# Minibinder design against archaeal Rpo6

The target was DNA-directed RNA polymerase subunit Rpo6, from Archaea.

Target sequence: MIGPPKLTRFERARIVGARALQIAMGAPILVEPPKAPANPIDIALQELESGILPITIRRTLPDETYQDIPLKWLFKS

Starting minibinder: SEEELTEEDAEKILADAPPFKNLKEVDAYMREKAGSGDYIKINPFPKGSPEKIELYLELMIKVLLLMSQ

In silico complex, binder last:
């Protein structure tokens, strides 16, 4: 597997930002909703931390080789 | 080895952002500016909406800035 066995800070940022947009556009929330109104970033963080997001990340090296990594592989620790 | 995104980099990315026509343009811009060694596939943007373009840009910048601390 290319890269570390956990999400990098950039990978987390990209995942959360993209998911937050989906939530802002009315996508169904995949976790139990917060009790108080929450912005889409907070909801996306909760979804990411729960490990249920059905996403695949792509890690690309400077020589253009890459590997697509299912998010669940990075939560098995 | 990729350079980490800084607060100065995030501010520059926001200041240099052109008017985008759709969400894919925002995604491509942010991927290029963030040094895209790590690119993710998120299930699709079901439809592009002009008012959502500004929101997506702001969300991406805020999250990238947060991760730069």
């Amino acid at each position: 597997m290319i890269g570390p066995p956990k999400l990098t800070r950039f990978e987390r940022a990209r995942i959360v930002g993209a998911r937050a947009l989906q939530i802002a556009m009315g996508a169904p929330i995949l976790v139990e909703p917060p009790k108080a109104p929450a912005n889409p970033i907070d909801i996306a963080l909760q979804e990411l931390e729960s490990g249920i997001l059905p996403i695949t990340i792509r890690r690309t090296l400077p020589d253009e080789t890459y590997q697509d990594i299912p998010l669940k592989w990075l939560f098995k620790s | 080895s990729e350079e980490e995104l800084t607060e100065e980099d995030a501010e520059k990315i926001l200041a240099d952002a052109p008017p985008f026509k759709n969400l894919k343009e925002v995604d491509a811009y942010m991927r290029e500016k963030a040094g895209s060694g790590d690119y993710i596939k998120i299930n699709p943007f079901p439809k592009g909406s002009p008012e959502k373009i500004e929101l997506y840009l702001e969300l991406m910048i805020k999250v990238l800035l947060l991760m730069s601390q």

Every structure and verdict on binding here was computed, not measured.

## Loops, strand and third helix

The starting binder was altered by P44→D/L64→W, and its predicted grip on the target stayed about the same. The mutations lay in a loop and the third helix, respectively. Neither design could be placed reliably on Rpo6, leaving no contacts to compare, and the start remained the incumbent.

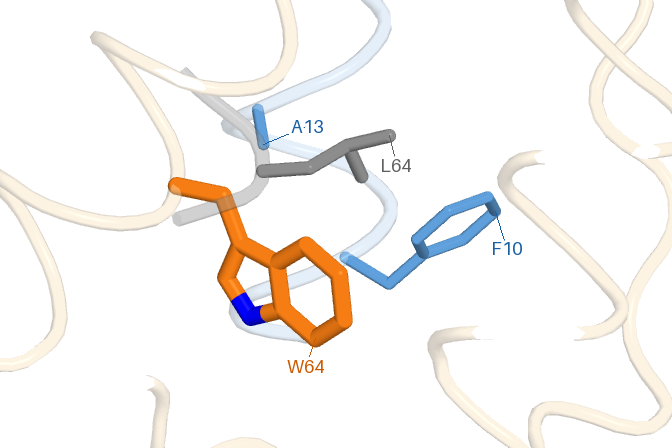
L64→W beside target F10 and A13, with the old side chain gray, the new one orange and target residues blue. The close-ups each come from a single predicted structure, whose polar contacts are dashed; the text counts only contacts that most of the models share.

With S36→V/D38→Q/K41→D, predicted binding was enhanced, and this variant became the incumbent. A defined binding mode emerged: loop residue V36 packed against target F10, strand residue D41 paired its backbone with that of target R58, and Q38 had no stable partner. Covering an aromatic ring and removing a positive charge beside an arginine could both have helped, but neither was tested alone.

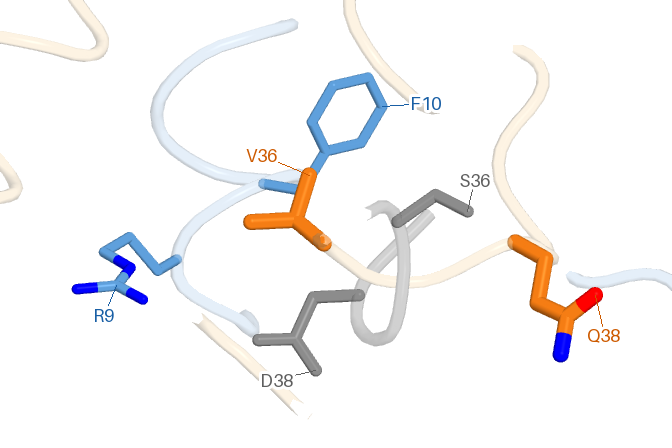
D38→Q and S36→V near target R9 and F10, with the old binder superimposed on the new pose.

Y39→T/M67→W was predicted to make the binder inferior to the incumbent and was dropped. Strand residue Y39 had rested on target R59, and M67 in the third helix on target R9, R12, A13 and V16. The variant had no dependable placement. A rigid indole may have fitted poorly where flexible methionine lay, although losing the tyrosine could also have mattered.

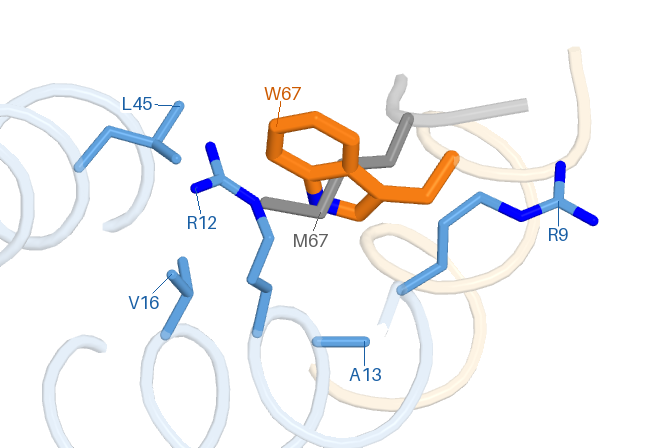
M67→W among target R9, R12, A13, V16 and L45.

In the V63→A variant, modelled recognition of the target was better, and the mutation was kept. This third-helix position had touched target A13, V16 and I41; alanine retained A13 and V16, while binder M67 lost contact with target V16. A gain despite reduced contact suggested that a smaller side chain let the helices sit together more comfortably.

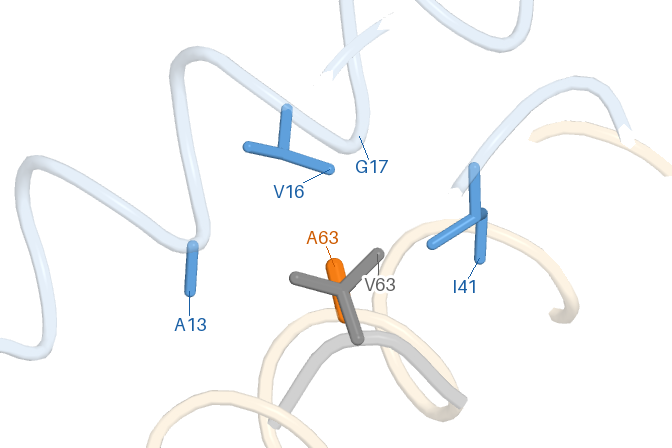
V63→A facing target A13, V16, G17 and I41.

In the modelled complex, G48→F bound less favorably than the incumbent and was discarded. Neither residue at this loop position engaged the target consistently, yet binder R31 and A34 both came away from target F10. The effect was presumably indirect, perhaps because the loop needed glycine's backbone freedom.

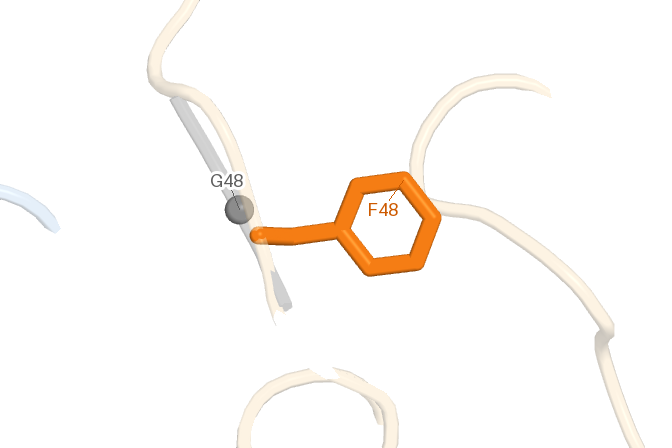
G48→F, with no target residue near enough to draw.

I40→V was evaluated next, and the prediction was neutral, so the incumbent stood. The shorter strand residue still packed against target F10 and E11. Its backbone hydrogen bond to target R14 disappeared while binder D41 gained a salt bridge to that arginine, possibly an even trade.

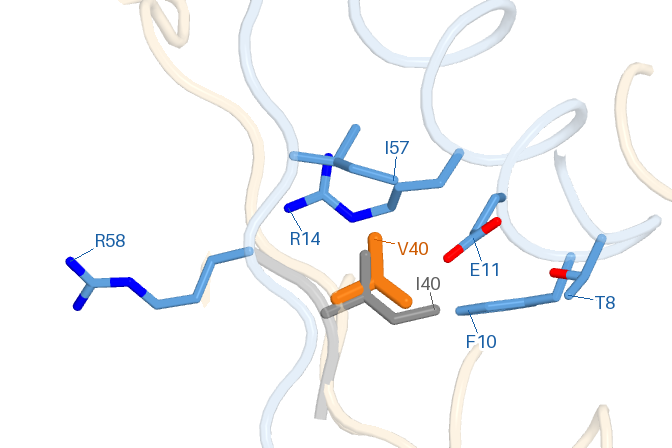
I40→V with target F10, E11, R14 and R58 among its neighbors.

## The third helix around position 56

The binder was altered by Y56→W, which greatly loosened its predicted grip and was rejected. Y56 had lain against target G17, A18 and L21, where small residues leave room for a ring close to the target helix. With tryptophan, no reliable complex emerged. Aromatic character alone was evidently insufficient, and the larger ring may not have fitted.

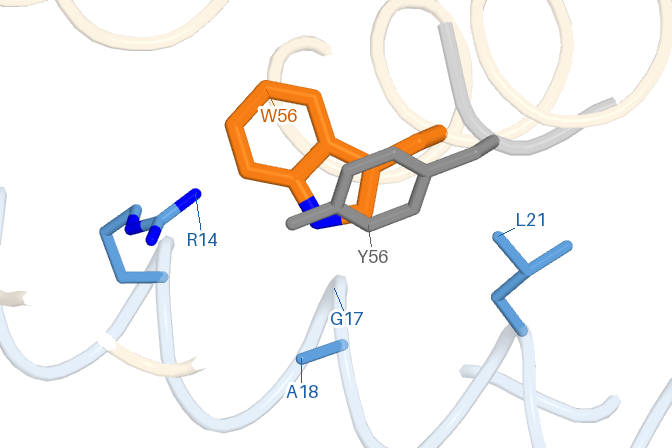
Y56→W against target R14, G17, A18 and L21.

With Y56→S/L66→W, computed binding was sharply diminished, and neither mutation was kept. The binding mode again became uncertain. Serine could not have covered the surface that tyrosine did, but tryptophan also added bulk where binder L66 had only grazed target I41 and L45, so the cause was ambiguous.

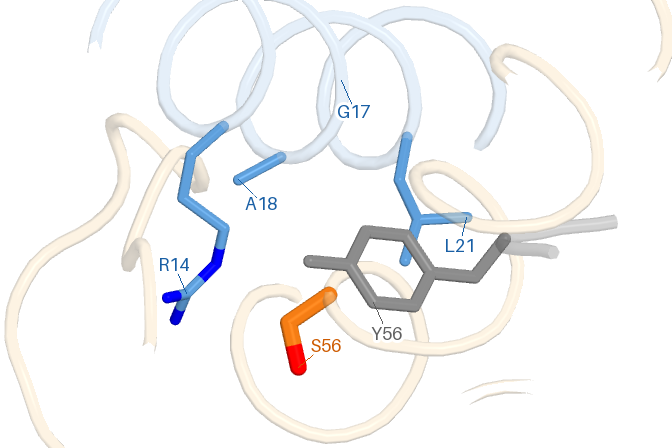
Y56→S near target R14, G17, A18 and L21, with the variant superimposed on the earlier pose.

## The N-terminus, strand and neighboring positions

E3→F/P44→M was predicted to make the binder superior to the incumbent, which it replaced. Near the N-terminus, E3 had only brushed target R9; F3 packed against target R9 and F10 and hydrogen-bonded to that arginine through its backbone. M44 kept proline's contact with target I55 and also reached target R19. Binder E2 and D41 gained salt bridges to target R9 and R14, respectively, while binder M60 left target G17. Broader packing from either loop could have explained the gain.

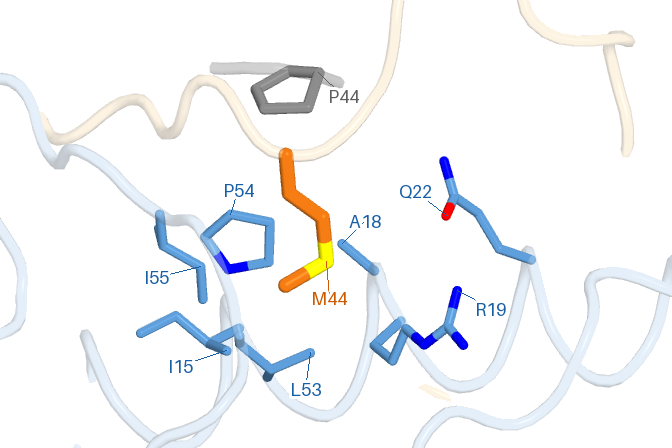
P44→M among target residues including R19, Q22 and I55.

In the Y39→K variant, predicted recognition was better, and lysine was carried forward. Both residues packed against target T60 and paired with its backbone. Elsewhere, binder Q38 gained a hydrogen bond to that backbone and binder M60 returned to target G17, while binder D41 and Y56 lost polar links to target R14 and binder L66 left target L45. These mixed changes did not clearly explain the improvement.

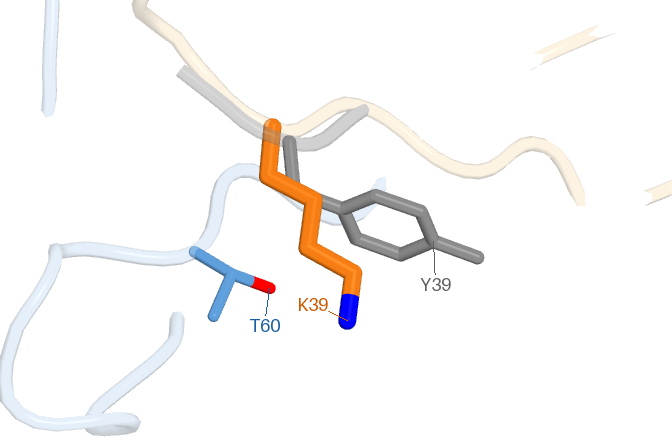
Y39→K beside target T60.

As modelled, I42→N/N43→S/L59→I bound far less favorably than the incumbent and was set aside. I42 had packed against target R14 and I15, N43 had hydrogen-bonded to the backbone of target T56, and third-helix L59 had met target A20, L21 and I41. The variant could not be positioned with confidence. Nonpolar packing, hydrogen bonding and side-chain branching were all at stake, so no single mutation could be blamed.

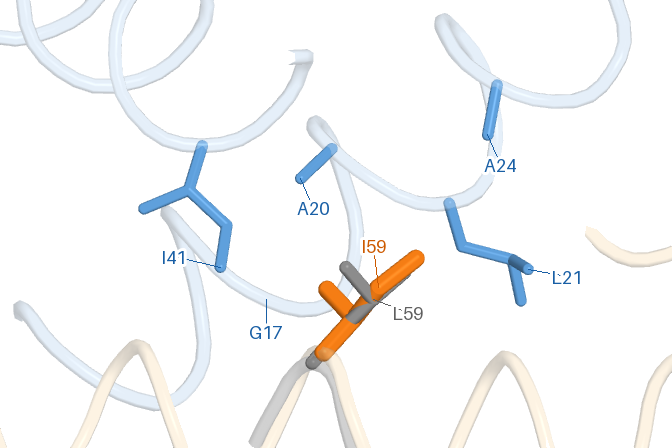
L59→I near target G17, A20, L21, A24 and I41.

F3→E/K39→Y/D41→K restored three starting residues; the prediction was strongly unfavorable, and the incumbent stayed. E3 kept the backbone hydrogen bond to target R9 but lost the packing against target R9 and F10. Y39 and K41 no longer paired with the target backbone, and K41 put a positive charge beside target R58. Repulsion, weaker strand pairing and the missing ring were all plausible contributors.

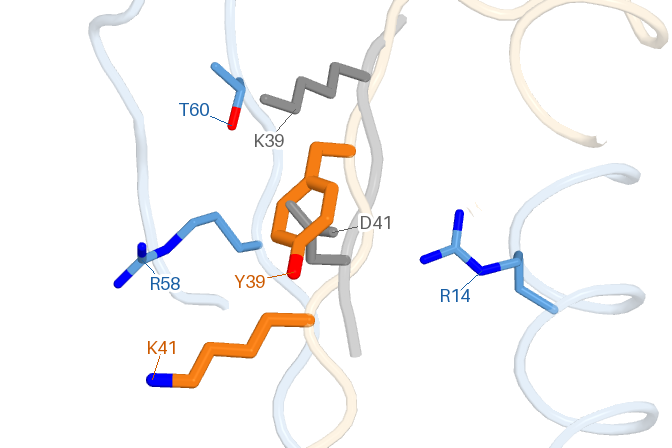
D41→K and K39→Y near target R14, R58 and T60.

## Positions facing target R9, R14 and their neighbors

The binder was altered by G37→K/I40→V/S68→A, which tightened its predicted grip and gave a new incumbent. Loop position 37 still had no lasting target contact. V40 retained target E11 but gave up target F10 and R14. At the end of the third helix, A68 made a backbone hydrogen bond to target R9, which serine had scarcely reached. Because I40→V alone had been neutral, the other mutations were likelier sources of the gain, though that test used an earlier background.

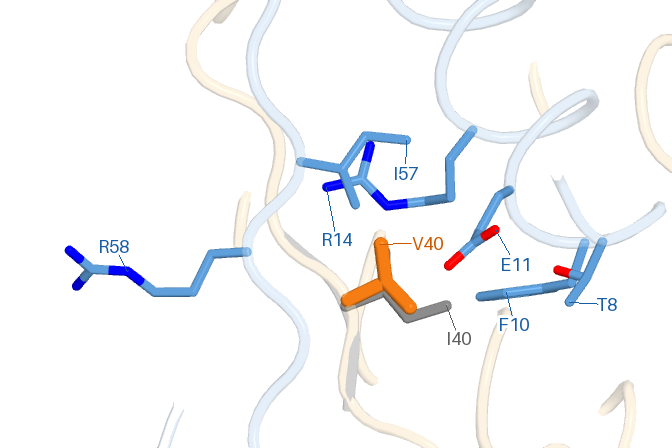
I40→V surrounded by target T8, F10, E11, R14, I57 and R58.

With L23→I/Y56→F/L64→F, modelled binding was greatly diminished, and the variant was dropped. Second-helix position 23 shifted its glancing contact from target L21 to R14. F56 preserved the ring packing but lacked the hydrogen bond to target R14 that Y56 had regained in the incumbent. F64 added target R9 to its contacts with F10 and A13, while binder E2 lost its hold on target T8 and R9. The missing hydroxyl or crowding near the binder's N-terminus may have been responsible.

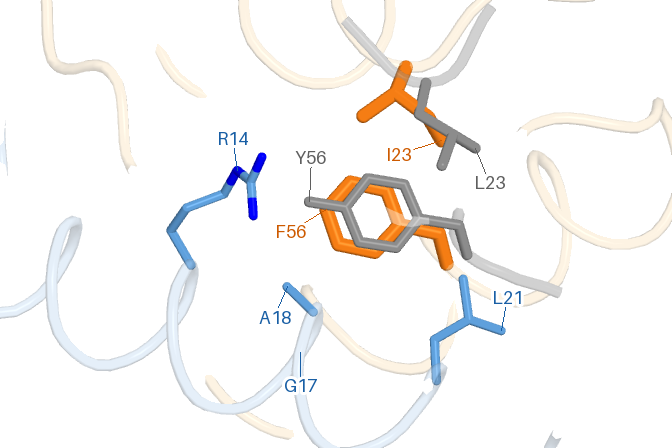
Y56→F and L23→I near target R14, G17, A18 and L21.

## The helix face and flanking loops

N43→Y/L59→S/A63→E was predicted to leave the binder far inferior to the incumbent and was not retained. No trustworthy binding mode remained. The mutations replaced an asparagine bonded to target T56, removed a leucine packed against target A20, L21 and I41, and put a charge where alanine had faced target A13 and V16. Any of these could have been costly.

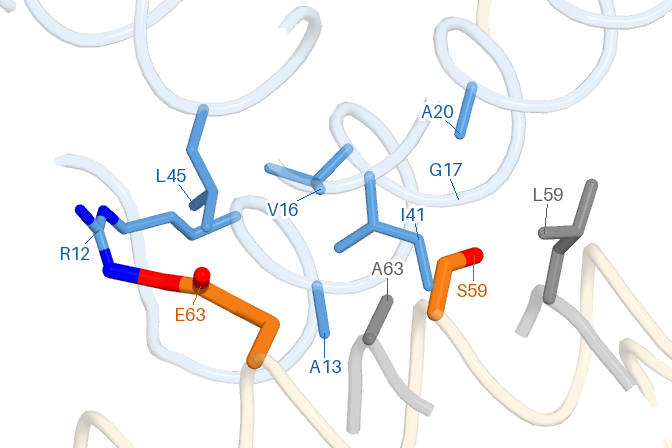
A63→E and L59→S facing target residues including A13, V16, A20 and I41.

In the E4→N/Q38→R variant, computed recognition was poorer, and the incumbent held. Loop position 4 made no consistent target contact in either form. R38 exchanged glutamine's hydrogen bond to the backbone of target T60 for packing against target R59, probably at an electrostatic cost. Binder K39 also lost its packing against target T60, and binder E2 lost its contact with target T8 and its hydrogen bond to target R9.

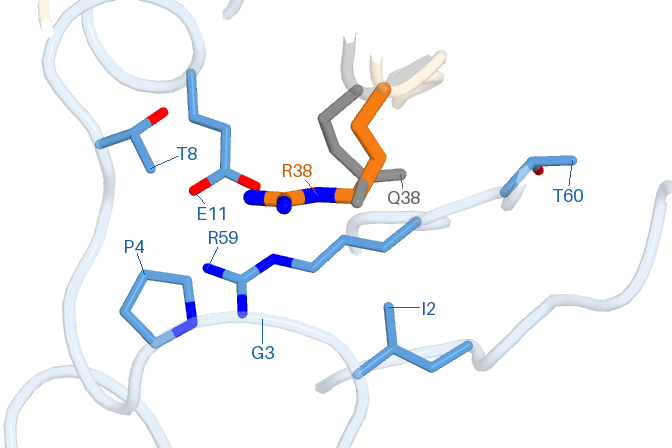
Q38→R near target residues including E11, R59 and T60.

## The whole interface

The best design overall was the G37→K/I40→V/S68→A variant, predicted to bind far better than the start through a confidently modelled interface. Its accumulated mutations were E3→F/S36→V/G37→K/D38→Q/Y39→K/I40→V/K41→D/P44→M/V63→A/S68→A.

Final sequence: SEFELTEEDAEKILADAPPFKNLKEVDAYMREKAGVKQKVDINMFPKGSPEKIELYLELMIKALLLMAQ

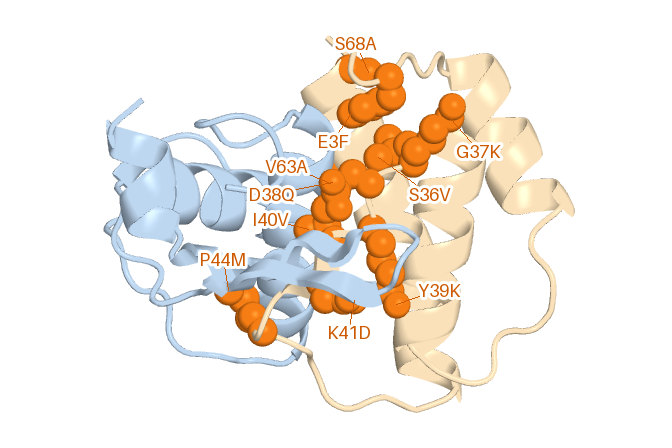
The final complex, with the target pale blue, the binder pale orange and side chains that differ from the start as orange spheres.

The predictions favored a closely fitted, largely nonpolar helix face, formed by binder Y56, L59, M60, A63, L64 and M67, against the target helix from R9 to L21. Single mutations supported alanine over valine at 63 and tyrosine over tryptophan at 56. Support for keeping L59, L64 and M67 came only from combined mutations.

Alongside that helix, they favored backbone pairing of binder K39, D41 and N43 with target T60, R58 and T56, with nonpolar I42 and M44 packing nearby. Lysine outperformed tyrosine at 39. Target F10 was covered by binder F3, R31, A34, V36 and L64, and target R14 found polar partners in binder D27 and Y56.

The predictions argued against replacing binder Y56 and against a bulky residue in place of binder G48. Less directly, they disfavored polar or oversized replacements on the helix face and positive charges at binder positions 38 and 41, beside target R59 and R58.